The target is a DUF3828 domain-containing protein from Ornithobacterium rhinotracheale, and the sequence used may be a single domain of it. Its site is made largely of aspartate-rich loops and neighbouring helices. The binder is a nanobody.

Target sequence: MIKKLSFVLFSCLIFGQQSQNLEEKFIKEFYVSYMNDDKIDLSNYMSRSLINKINQAQKTLDFSYITRSQDITNDMLKSIEVKKLSNKWYQVNYYSIFNKDTTFFKIPLKISKGNHLKIVDIAAPKKLSNKK

Starting nanobody: EVQLVESGGGLVQPGGSLRLSCAASGRTFGSYRMGWFRQAPGQEREFVALINRNGTSTDYSDSAKGRFTISRDNAKNTVYLQMNSLKPEDTGVYFCAAIRHYLVNPDYWGQGTQVTVSS

Computed backbone of the complex, before any changes:
């Protein structure tokens, strides 16, 4: 009985840790591919509802909803980090350097924890709500 | 904002070759997807070729595949279209276009360069 309970707890801890690592890797892989302008199908990374939300919001933005930037720089690509905020919520962090000024980007997003990972929400840009 | 200036057009016989260039000035050139479009007299502007921001992926119209090659040199802020095996139906004004990484349609256009393929 004790060995059986320990095995279940051990499996849950390992699975939970693998899910966290897999989710962070999945998110980083998406942002690297998107910033490199690889030919990717967004439906392999995002829910249909999120794609529709982004497409609609993008009509009124003069920067990318996904990257928060008009430009892609090597600093952004080299600095991508992903951290867990809470259950199902993560944050993508990176920065860009332009004329000695550093801009920091922090983008909360939500992951579906099914057998097939999907980004199901990306927080709306604060500049969108404040009109740049 | 980016400004685009095409060059390299001219008169050429069928079967000949031309190399078009598009010089970009302004913002970070490497942030843009770049494309070539053309417009024949009495026709709508049509897609010819597209290259992603770092040059690792290209797309071509059916009429351009196998004959035309798009390339870019981000150090020189320049995109090229090598046109081989030219045909009279390739005649038209060729436009360079820049597309921001998050957009589908071109945001900036050049003024165009004339290509004429005739005997």
């Amino acid at each position: 009985m004790i060995k059986k309970l320990s095995f279940v707890l051990f499996s849950c801890l390992i699975f939970g840790q693998q899910s966290q690592n897999l989710e962070e890797k999945f998110i980083k892989e998406f942002y690297v591919s998107y910033m490199n302008d690889d030919k990717i199908d967004l439906s392999n990374y995002m829910s249909r509802s999120l794609i529709n939300k982004i497409n609609q919001a993008q009509k009124t933005l003069d920067f990318s909803y996904i990257t928060r930037s008009q430009d892609i720089t090597n600093d952004m690509l080299k600095s991508i980090e992903v951290k867990k905020l809470s259950n199902k919520w993560y944050q993508v962090n990176y920065y860009s350097i332009f004329n000695k000024d550093t801009t920091f980007f922090k983008i909360p997003l939500k992951i579906s924890k099914g057998n097939h990972l999907k980004i199901v929400d990306i927080a709306a840009p604060k500049k969108l709500s404040n009109k740049k | 904002e980016v400004q685009l200036v095409e060059s390299g057009g001219g008169l050429v016989q069928p079967g000949g070759s031309l190399r078009l260039s598009c010089a970009a000035s302004g913002r970070t050139f490497g942030s843009y997807r770049m494309g070539w479009f053309r417009q024949a007299p009495g026709q709508e502007r049509e897609f010819v070729a597209l290259i992603n921001r770092n040059g690792t992926s290209t797309d071509y119209s059916d009429s351009a595949k196998g004959r035309f090659t798009i390339s870019r040199d981000n150090a020189k802020n320049t995109v090229y279209l090598q046109m081989n095996s030219l045909k009279p139906e390739d005649t038209g004004v060729y436009f360079c276009a820049a597309i921001r990484h998050y957009l589908v349609n071109p945001d900036y256009w050049g003024q165009g360069t004339q290509v004429t393929v005739s005997s």

Numbering is sequential along each chain, not by an antibody scheme. All structures and changes in binding are computed predictions, unconfirmed by measurement.

At the start, the binder's Arg27, Arg33 and Asp59 form salt bridges with the target's Asp71, Asp37 and Lys39, respectively. In CDR3, His101 rests against target Tyr34, Ser64 and Ile72. Each step mutates the best design so far.

## Step 1: Position 54

Is the variant with arginine in place of Asn54 a stronger binder?

Prediction: No, it is far weaker. Asn54, in CDR2, only grazes target Asn36, yet with arginine the nanobody cannot be placed reliably on the target. So faint a contact does not explain the loss. The starting design stays.

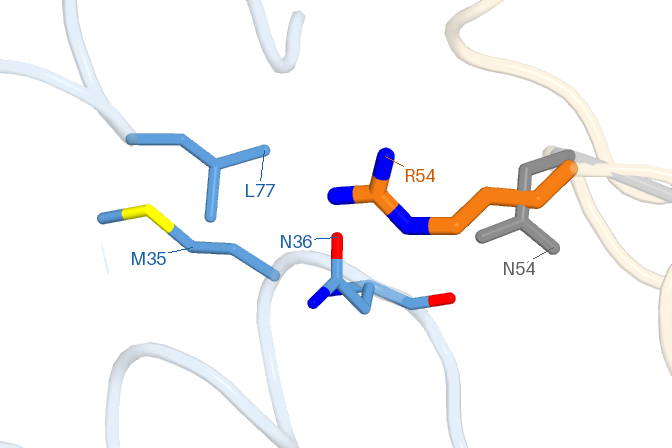
Arginine (orange) in place of Asn54 (gray), overlaid on the earlier pose, with target Met35, Asn36 and Leu77 (blue). In every panel, a dashed line is a polar contact in that particular model; only those that persist from model to model count as bonds in the text.

## Step 2: Position 53

Is leucine in place of Arg53 enhancing, neutral or detrimental for affinity?

Prediction: Strongly detrimental. Arg53, in CDR2, hydrogen-bonds to the target backbone at Met35 and Ile72 and lies against Asn36, Asp37 and Ile72. Leucine's side chain cannot form hydrogen bonds, which may be why no dependable complex emerges. Arg53 stays.

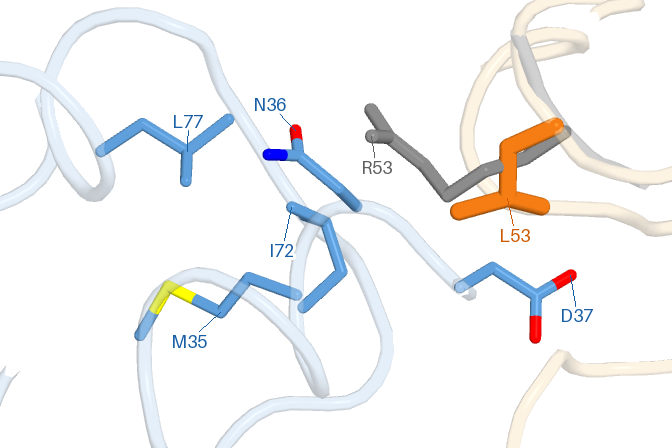
Leucine in place of Arg53, overlaid on the earlier pose, with target Met35, Asp37 and Ile72.

## Step 3: Positions 28 and 53

Should I worry that asparagine in place of Thr28, with serine in place of Arg53, might wreck binding?

Prediction: Yes, binding worsens greatly, and the binder's placement becomes uncertain. Thr28, in CDR1, only brushes target Asp71, so losing Arg53's bonds to the target backbone is the likelier cause, though this step cannot separate the two. Neither mutation is kept.

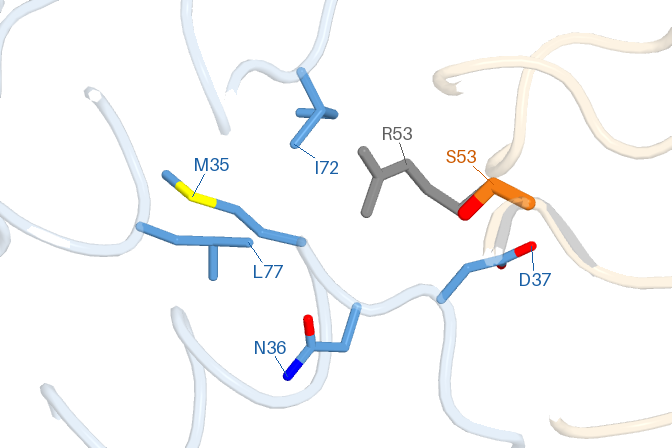
Serine in place of Arg53, overlaid on the earlier pose, with target Met35, Asp37 and Ile72.

## Step 4: Position 27

Is there any binding penalty from valine in place of Arg27?

Prediction: Yes, a large one. Arg27, in CDR1, forms a salt bridge with target Asp71. Short, uncharged valine cannot replace that pairing, a plausible reason why the variant has no convincing bound arrangement. Arg27 remains.

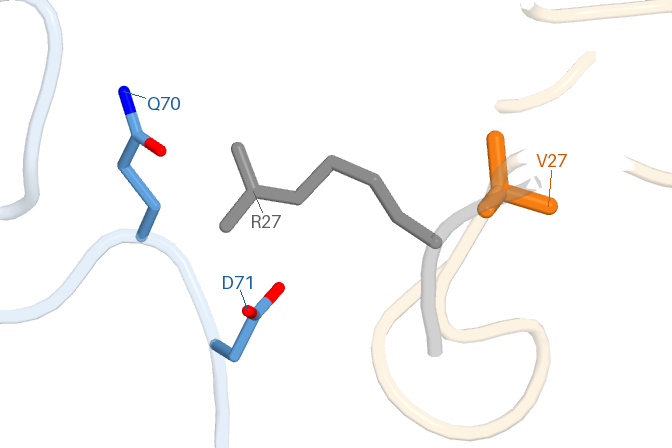
Valine in place of Arg27, overlaid on the earlier pose, with target Gln70 and Asp71.

## Step 5: Position 107

Is binding lost with glutamine in place of Asp107?

Prediction: No, it improves. Neither residue at this CDR3 position keeps a lasting contact with the target. New hydrogen bonds appear elsewhere: binder Asn52 to the backbone of target Asn36, binder Asn54 to that same residue, and binder Arg100 to the backbone of target Gln70. Removing a negative charge may suit this acidic site, but the effect seems indirect. Gln107 is carried forward.

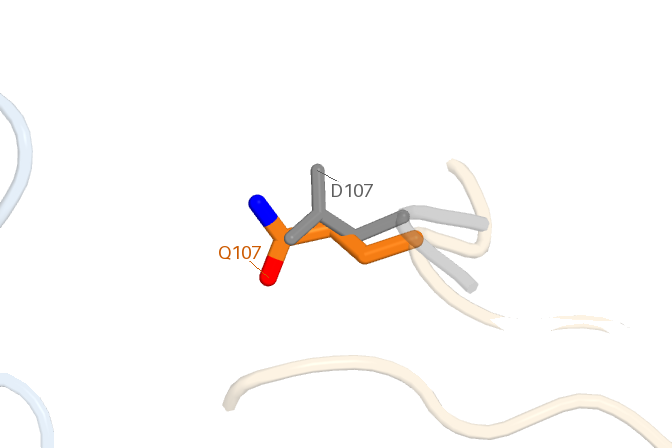
Glutamine in place of Asp107, with no target residue near enough to draw.

## Step 6: Position 33

Does proline in place of Arg33 make a stronger binder?

Prediction: No, a much weaker one, with no trustworthy fit to the target. The mutation removes this CDR1 residue's salt bridge with target Asp37. Proline also restricts the backbone, so lost charge, altered shape or both could be responsible. Arg33 stays.

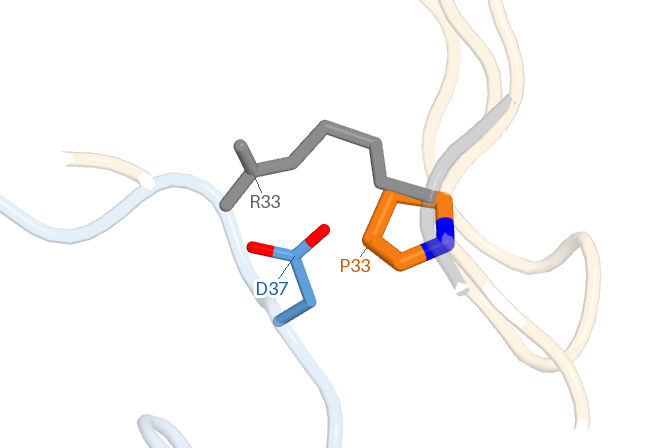
Proline in place of Arg33, overlaid on the earlier pose, with target Asp37.

## Step 7: Position 52

How does tyrosine in place of Asn52 rate for affinity: enhancing, neutral or detrimental?

Prediction: Enhancing. Asn52, in CDR2, touches target Asp37 and hydrogen-bonds to the backbone there and at Asn36. Tyrosine gives up those bonds and lies against target Asp37 and Lys39, suggesting that a broad ring suits this loop.

Nearby, binder Arg33 and Arg53 gain packing against target Asp37, and binder Asn54 moves its hydrogen bond from target Asn36 to Asp38. Binder Thr58 loses a backbone bond to target Lys39, and binder His101 leaves target Ser64. Tyr52 is kept.

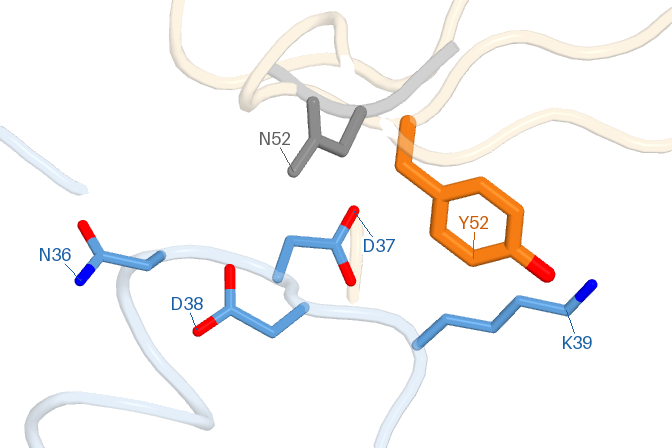
Tyrosine in place of Asn52, with target Asn36, Asp37, Asp38 and Lys39.

## Step 8: Position 59

Is there reason to fear that serine in place of Asp59 spoils binding?

Prediction: Yes, binding falls sharply. Asp59, in CDR2, pairs with target Lys39, a positive charge beside the aspartates. Serine is neutral and shorter, and losing the salt bridge may explain why the variant cannot be positioned with confidence. Asp59 remains.

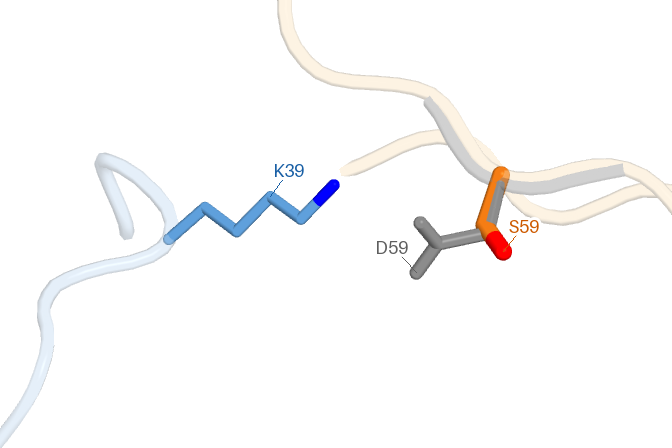
Serine in place of Asp59, overlaid on the earlier pose, with target Lys39.

## Step 9: Position 54

With Tyr52 and Gln107 present, is there any binding penalty from arginine in place of Asn54?

Prediction: None; it is a bonus. Asparagine's hydrogen bond to target Asp38 gives way to arginine resting against target Asn36. Binder Thr28 and Thr56 gain hydrogen bonds to target Asp71 and Asp38, respectively, while packing against target Asp37 passes from binder Arg33 to His101.

The same mutation fares badly in step 1, so its value evidently depends on Tyr52, Gln107 or both. Arg54 joins the best design so far.

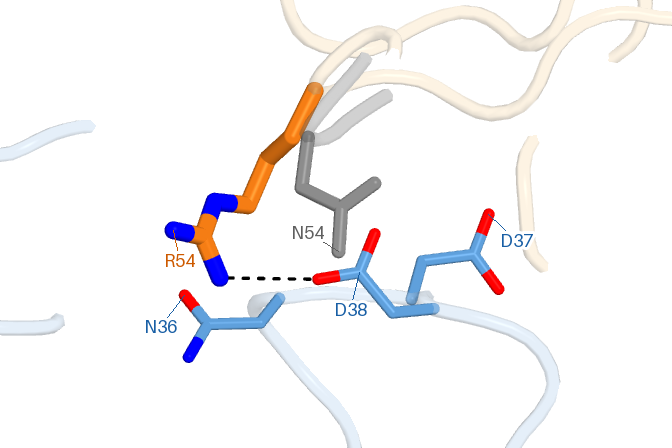
Arginine in place of Asn54, with target Asn36, Asp37 and Asp38.

## Step 10: Position 53

Is binding lost with serine in place of Arg53 alone?

Prediction: Yes, it declines. Serine hydrogen-bonds to target Asp37 through both side chain and backbone, but lacks arginine's contacts with target Met35 and Ile72. Among other shifts, binder Thr56 loses its bond to target Asp38. Local bonds apparently cannot make up for arginine's reach, and Arg53 stays.

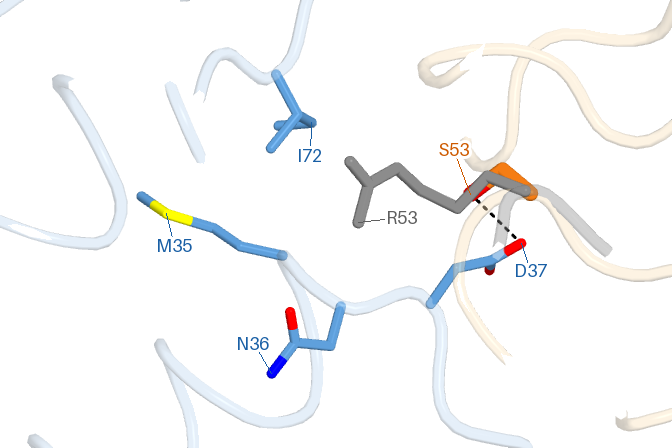
Serine in place of Arg53, with target Met35, Asp37 and Ile72.

## Step 11: Position 52

Is the variant with arginine in place of Tyr52 a stronger binder?

Prediction: No, it is far weaker. Arginine still lies against target Asp37 and Lys39 and even adds a salt bridge with Asp37. However, the binder shifts, and its Thr56, Ser57 and His101 lose contacts with target Asp38, Lys39 and Asp37, respectively. The new charge pair seems to come at the expense of the surrounding fit. Tyr52 remains.

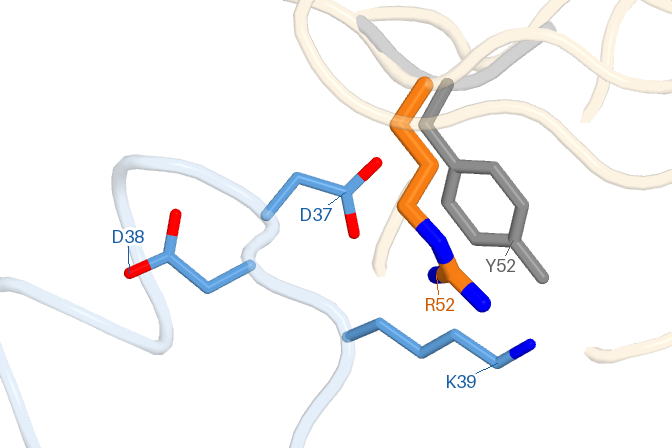
Arginine in place of Tyr52, with target Asp37, Asp38 and Lys39.

## Step 12: Position 53

Is valine in place of Arg53 enhancing, neutral or detrimental for affinity?

Prediction: Detrimental. Valine sits against target Asp37 and Asp38, bonding to Asp38 through its backbone, but misses Met35 and Ile72. Binder Arg33 and Tyr52 switch from target Asp37 to Asp38, and binder Thr56 loses its bond there. Again, a side chain without arginine's long reach and polar tip appears inadequate. Valine is dropped.

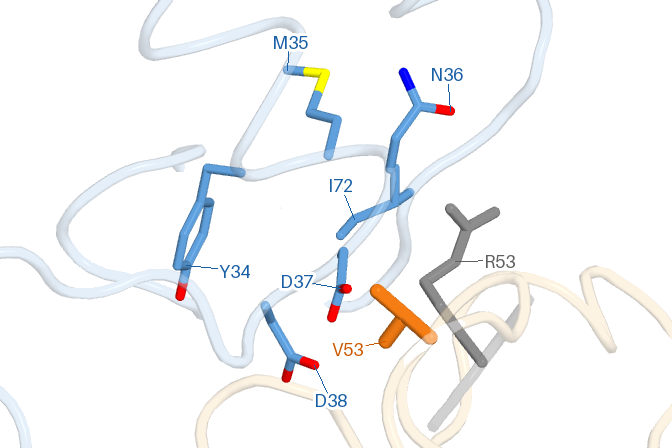
Valine in place of Arg53, with target Met35, Asp37, Asp38 and Ile72.

## Step 13: Positions 28 and 56

Should I worry that serine in place of Thr28, with tyrosine in place of Thr56, might wreck binding?

Prediction: No, the pair should enhance it. Ser28 preserves threonine's hydrogen bond and packing with target Asp71. In CDR2, Tyr56 trades a hydrogen bond to target Asp38 for packing against it. The ring may cover this loop better, but neither mutation is tested alone, so the credit belongs to the pair. Both are carried forward.

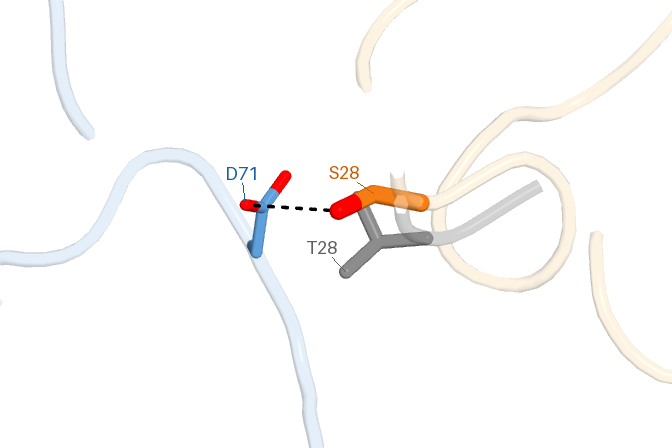
Serine in place of Thr28, with target Asp71.

## Step 14: Positions 27 and 53

Is there any binding penalty from threonine in place of Arg27 together with serine in place of Arg53?

Prediction: Yes, a heavy one. By now Arg27 leans on target Phe98, whereas threonine finds no steady partner. Ser53 again bonds to target Asp37 while giving up Met35 and Ile72. Binder Arg54 loses a salt bridge it has acquired with target Asp38, and binder Tyr56 and His101 lose packing.

The drop exceeds that in step 10, hinting that Arg27 still matters, although the parent designs differ. Both arginines stay.

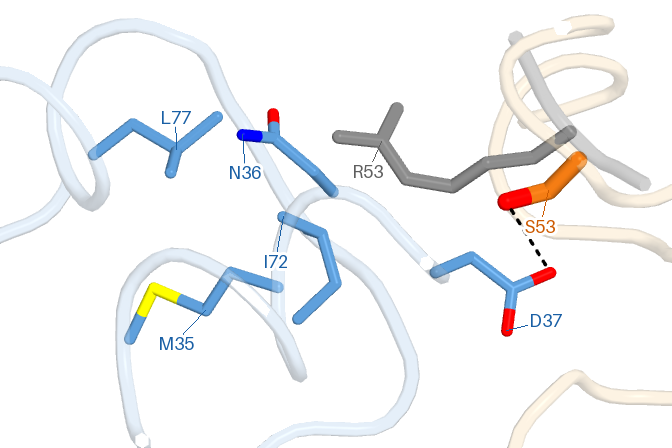
Serine in place of Arg53, with target Met35, Asp37, Ile72 and Leu77.

## Step 15: Positions 28 and 100

Is binding lost with threonine in place of Ser28 and leucine in place of Arg100?

Prediction: Yes, it declines. Arg100, in CDR3, lies along target Gln70, bonds to its backbone and forms a salt bridge with target Asp71. Leucine merely skims Gln70. Thr28 lacks serine's hydrogen bond to Asp71, and binder Tyr102 loses packing against target Asp62.

Since earlier designs accommodate Thr28, losing arginine is the likelier cause, though it is not isolated. Neither mutation is kept.

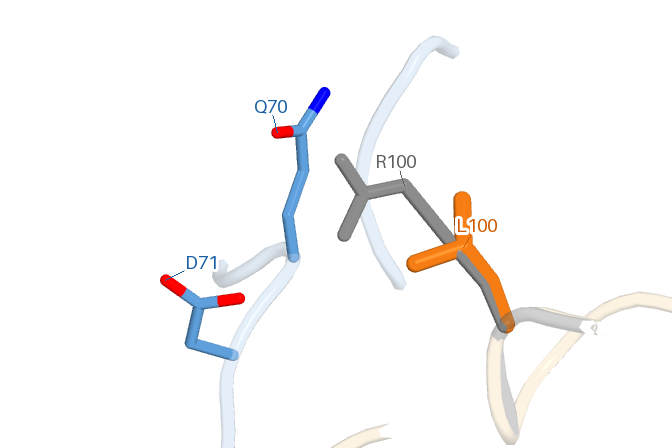
Leucine in place of Arg100, with target Gln70 and Asp71.

## Step 16: Position 102

Does methionine in place of Tyr102 make a stronger binder?

Prediction: No, a weaker one. Tyr102, in CDR3, nestles among target Gln58, Asp62, Phe63, Ser64 and Gln70 and hydrogen-bonds to the Asp62 backbone. Methionine retains only the packing with Gln58, Phe63 and Ser64, suggesting that tyrosine's ring and hydroxyl better match this partly polar patch. Tyr102 stays.

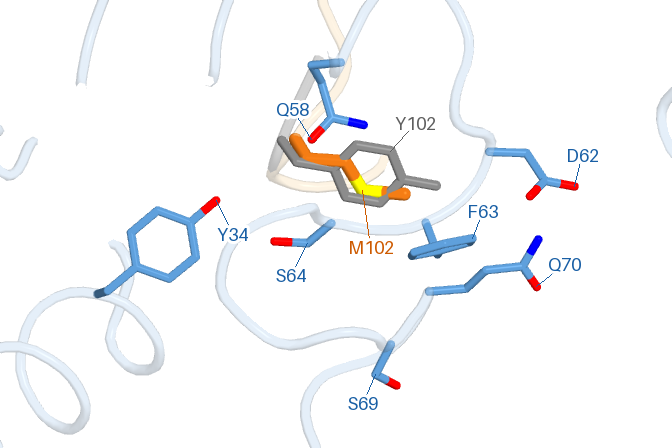
Methionine in place of Tyr102, with target Gln58, Asp62, Phe63, Ser64 and Gln70.

## Step 17: Position 52

Is asparagine in place of Tyr52 enhancing, neutral or detrimental for affinity?

Prediction: Strongly detrimental. Asparagine recovers its bonds to the target backbone at Asn36 and Asp37 but lacks tyrosine's contact with Lys39. Binder Arg54 also loses its salt bridge with target Asp38, and binder His101 leaves target Asp37. As in step 11, the ring appears to support contacts beyond its own. Tyr52 remains.

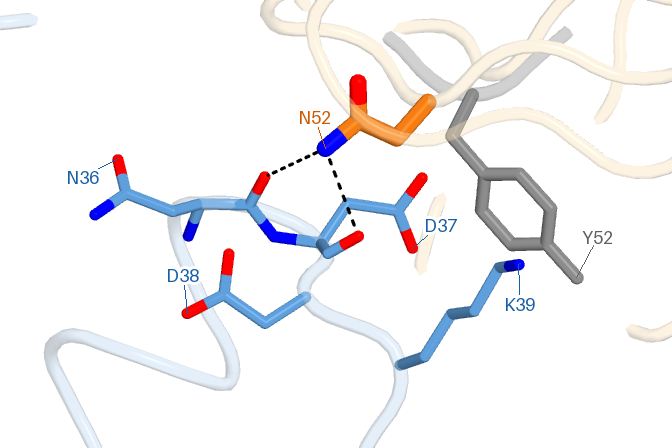
Asparagine in place of Tyr52, with target Asn36, Asp37, Asp38 and Lys39.

## The resulting design

The best design overall comes from step 13 and is predicted to bind far better than the start, with a confidently modelled interface. It has serine in place of Thr28, tyrosine in place of Asn52, arginine in place of Asn54, tyrosine in place of Thr56 and glutamine in place of Asp107.

Final sequence: EVQLVESGGGLVQPGGSLRLSCAASGRSFGSYRMGWFRQAPGQEREFVALIYRRGYSTDYSDSAKGRFTISRDNAKNTVYLQMNSLKPEDTGVYFCAAIRHYLVNPQYWGQGTQVTVSS

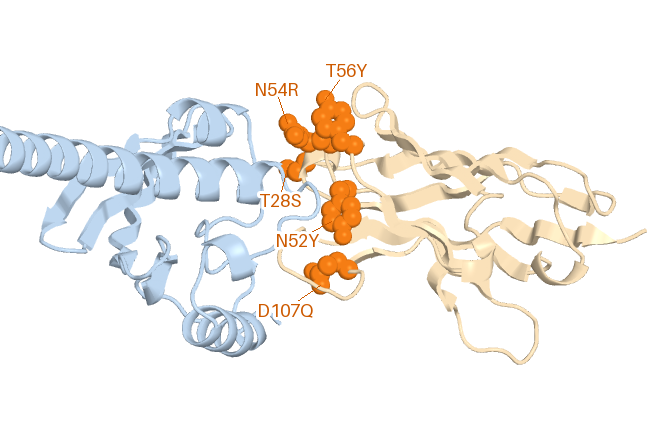
The final complex, with the target pale blue, the binder pale orange and the side chains that differ from the start as orange spheres.

## What does this target want from a binder?

Along the target's Met35 to Lys39 stretch, the predictions favor matched charges and aromatic packing: binder Arg33 opposite target Asp37, binder Asp59 opposite target Lys39, and binder Tyr52 lying across both target residues. They also favor the long, hydrogen-bonding Arg53, which reaches target Met35 and Ile72.

Elsewhere they favor Tyr102 against the patch around target Phe63, arginine at binder position 27, and neutral glutamine over aspartate at 107. Binder Arg54 helps only in the setting that includes Tyr52 and Gln107. Support for binder Ser28 and Arg100 near target Asp71, and binder Tyr56 on target Asp38, comes from paired mutations and is less certain.

The predictions argue against shortening Arg53, breaking the starting salt bridges or replacing Tyr52 or Tyr102. An added hydrogen bond or charge pair is not expected to help if the neighbouring contacts are lost along the way.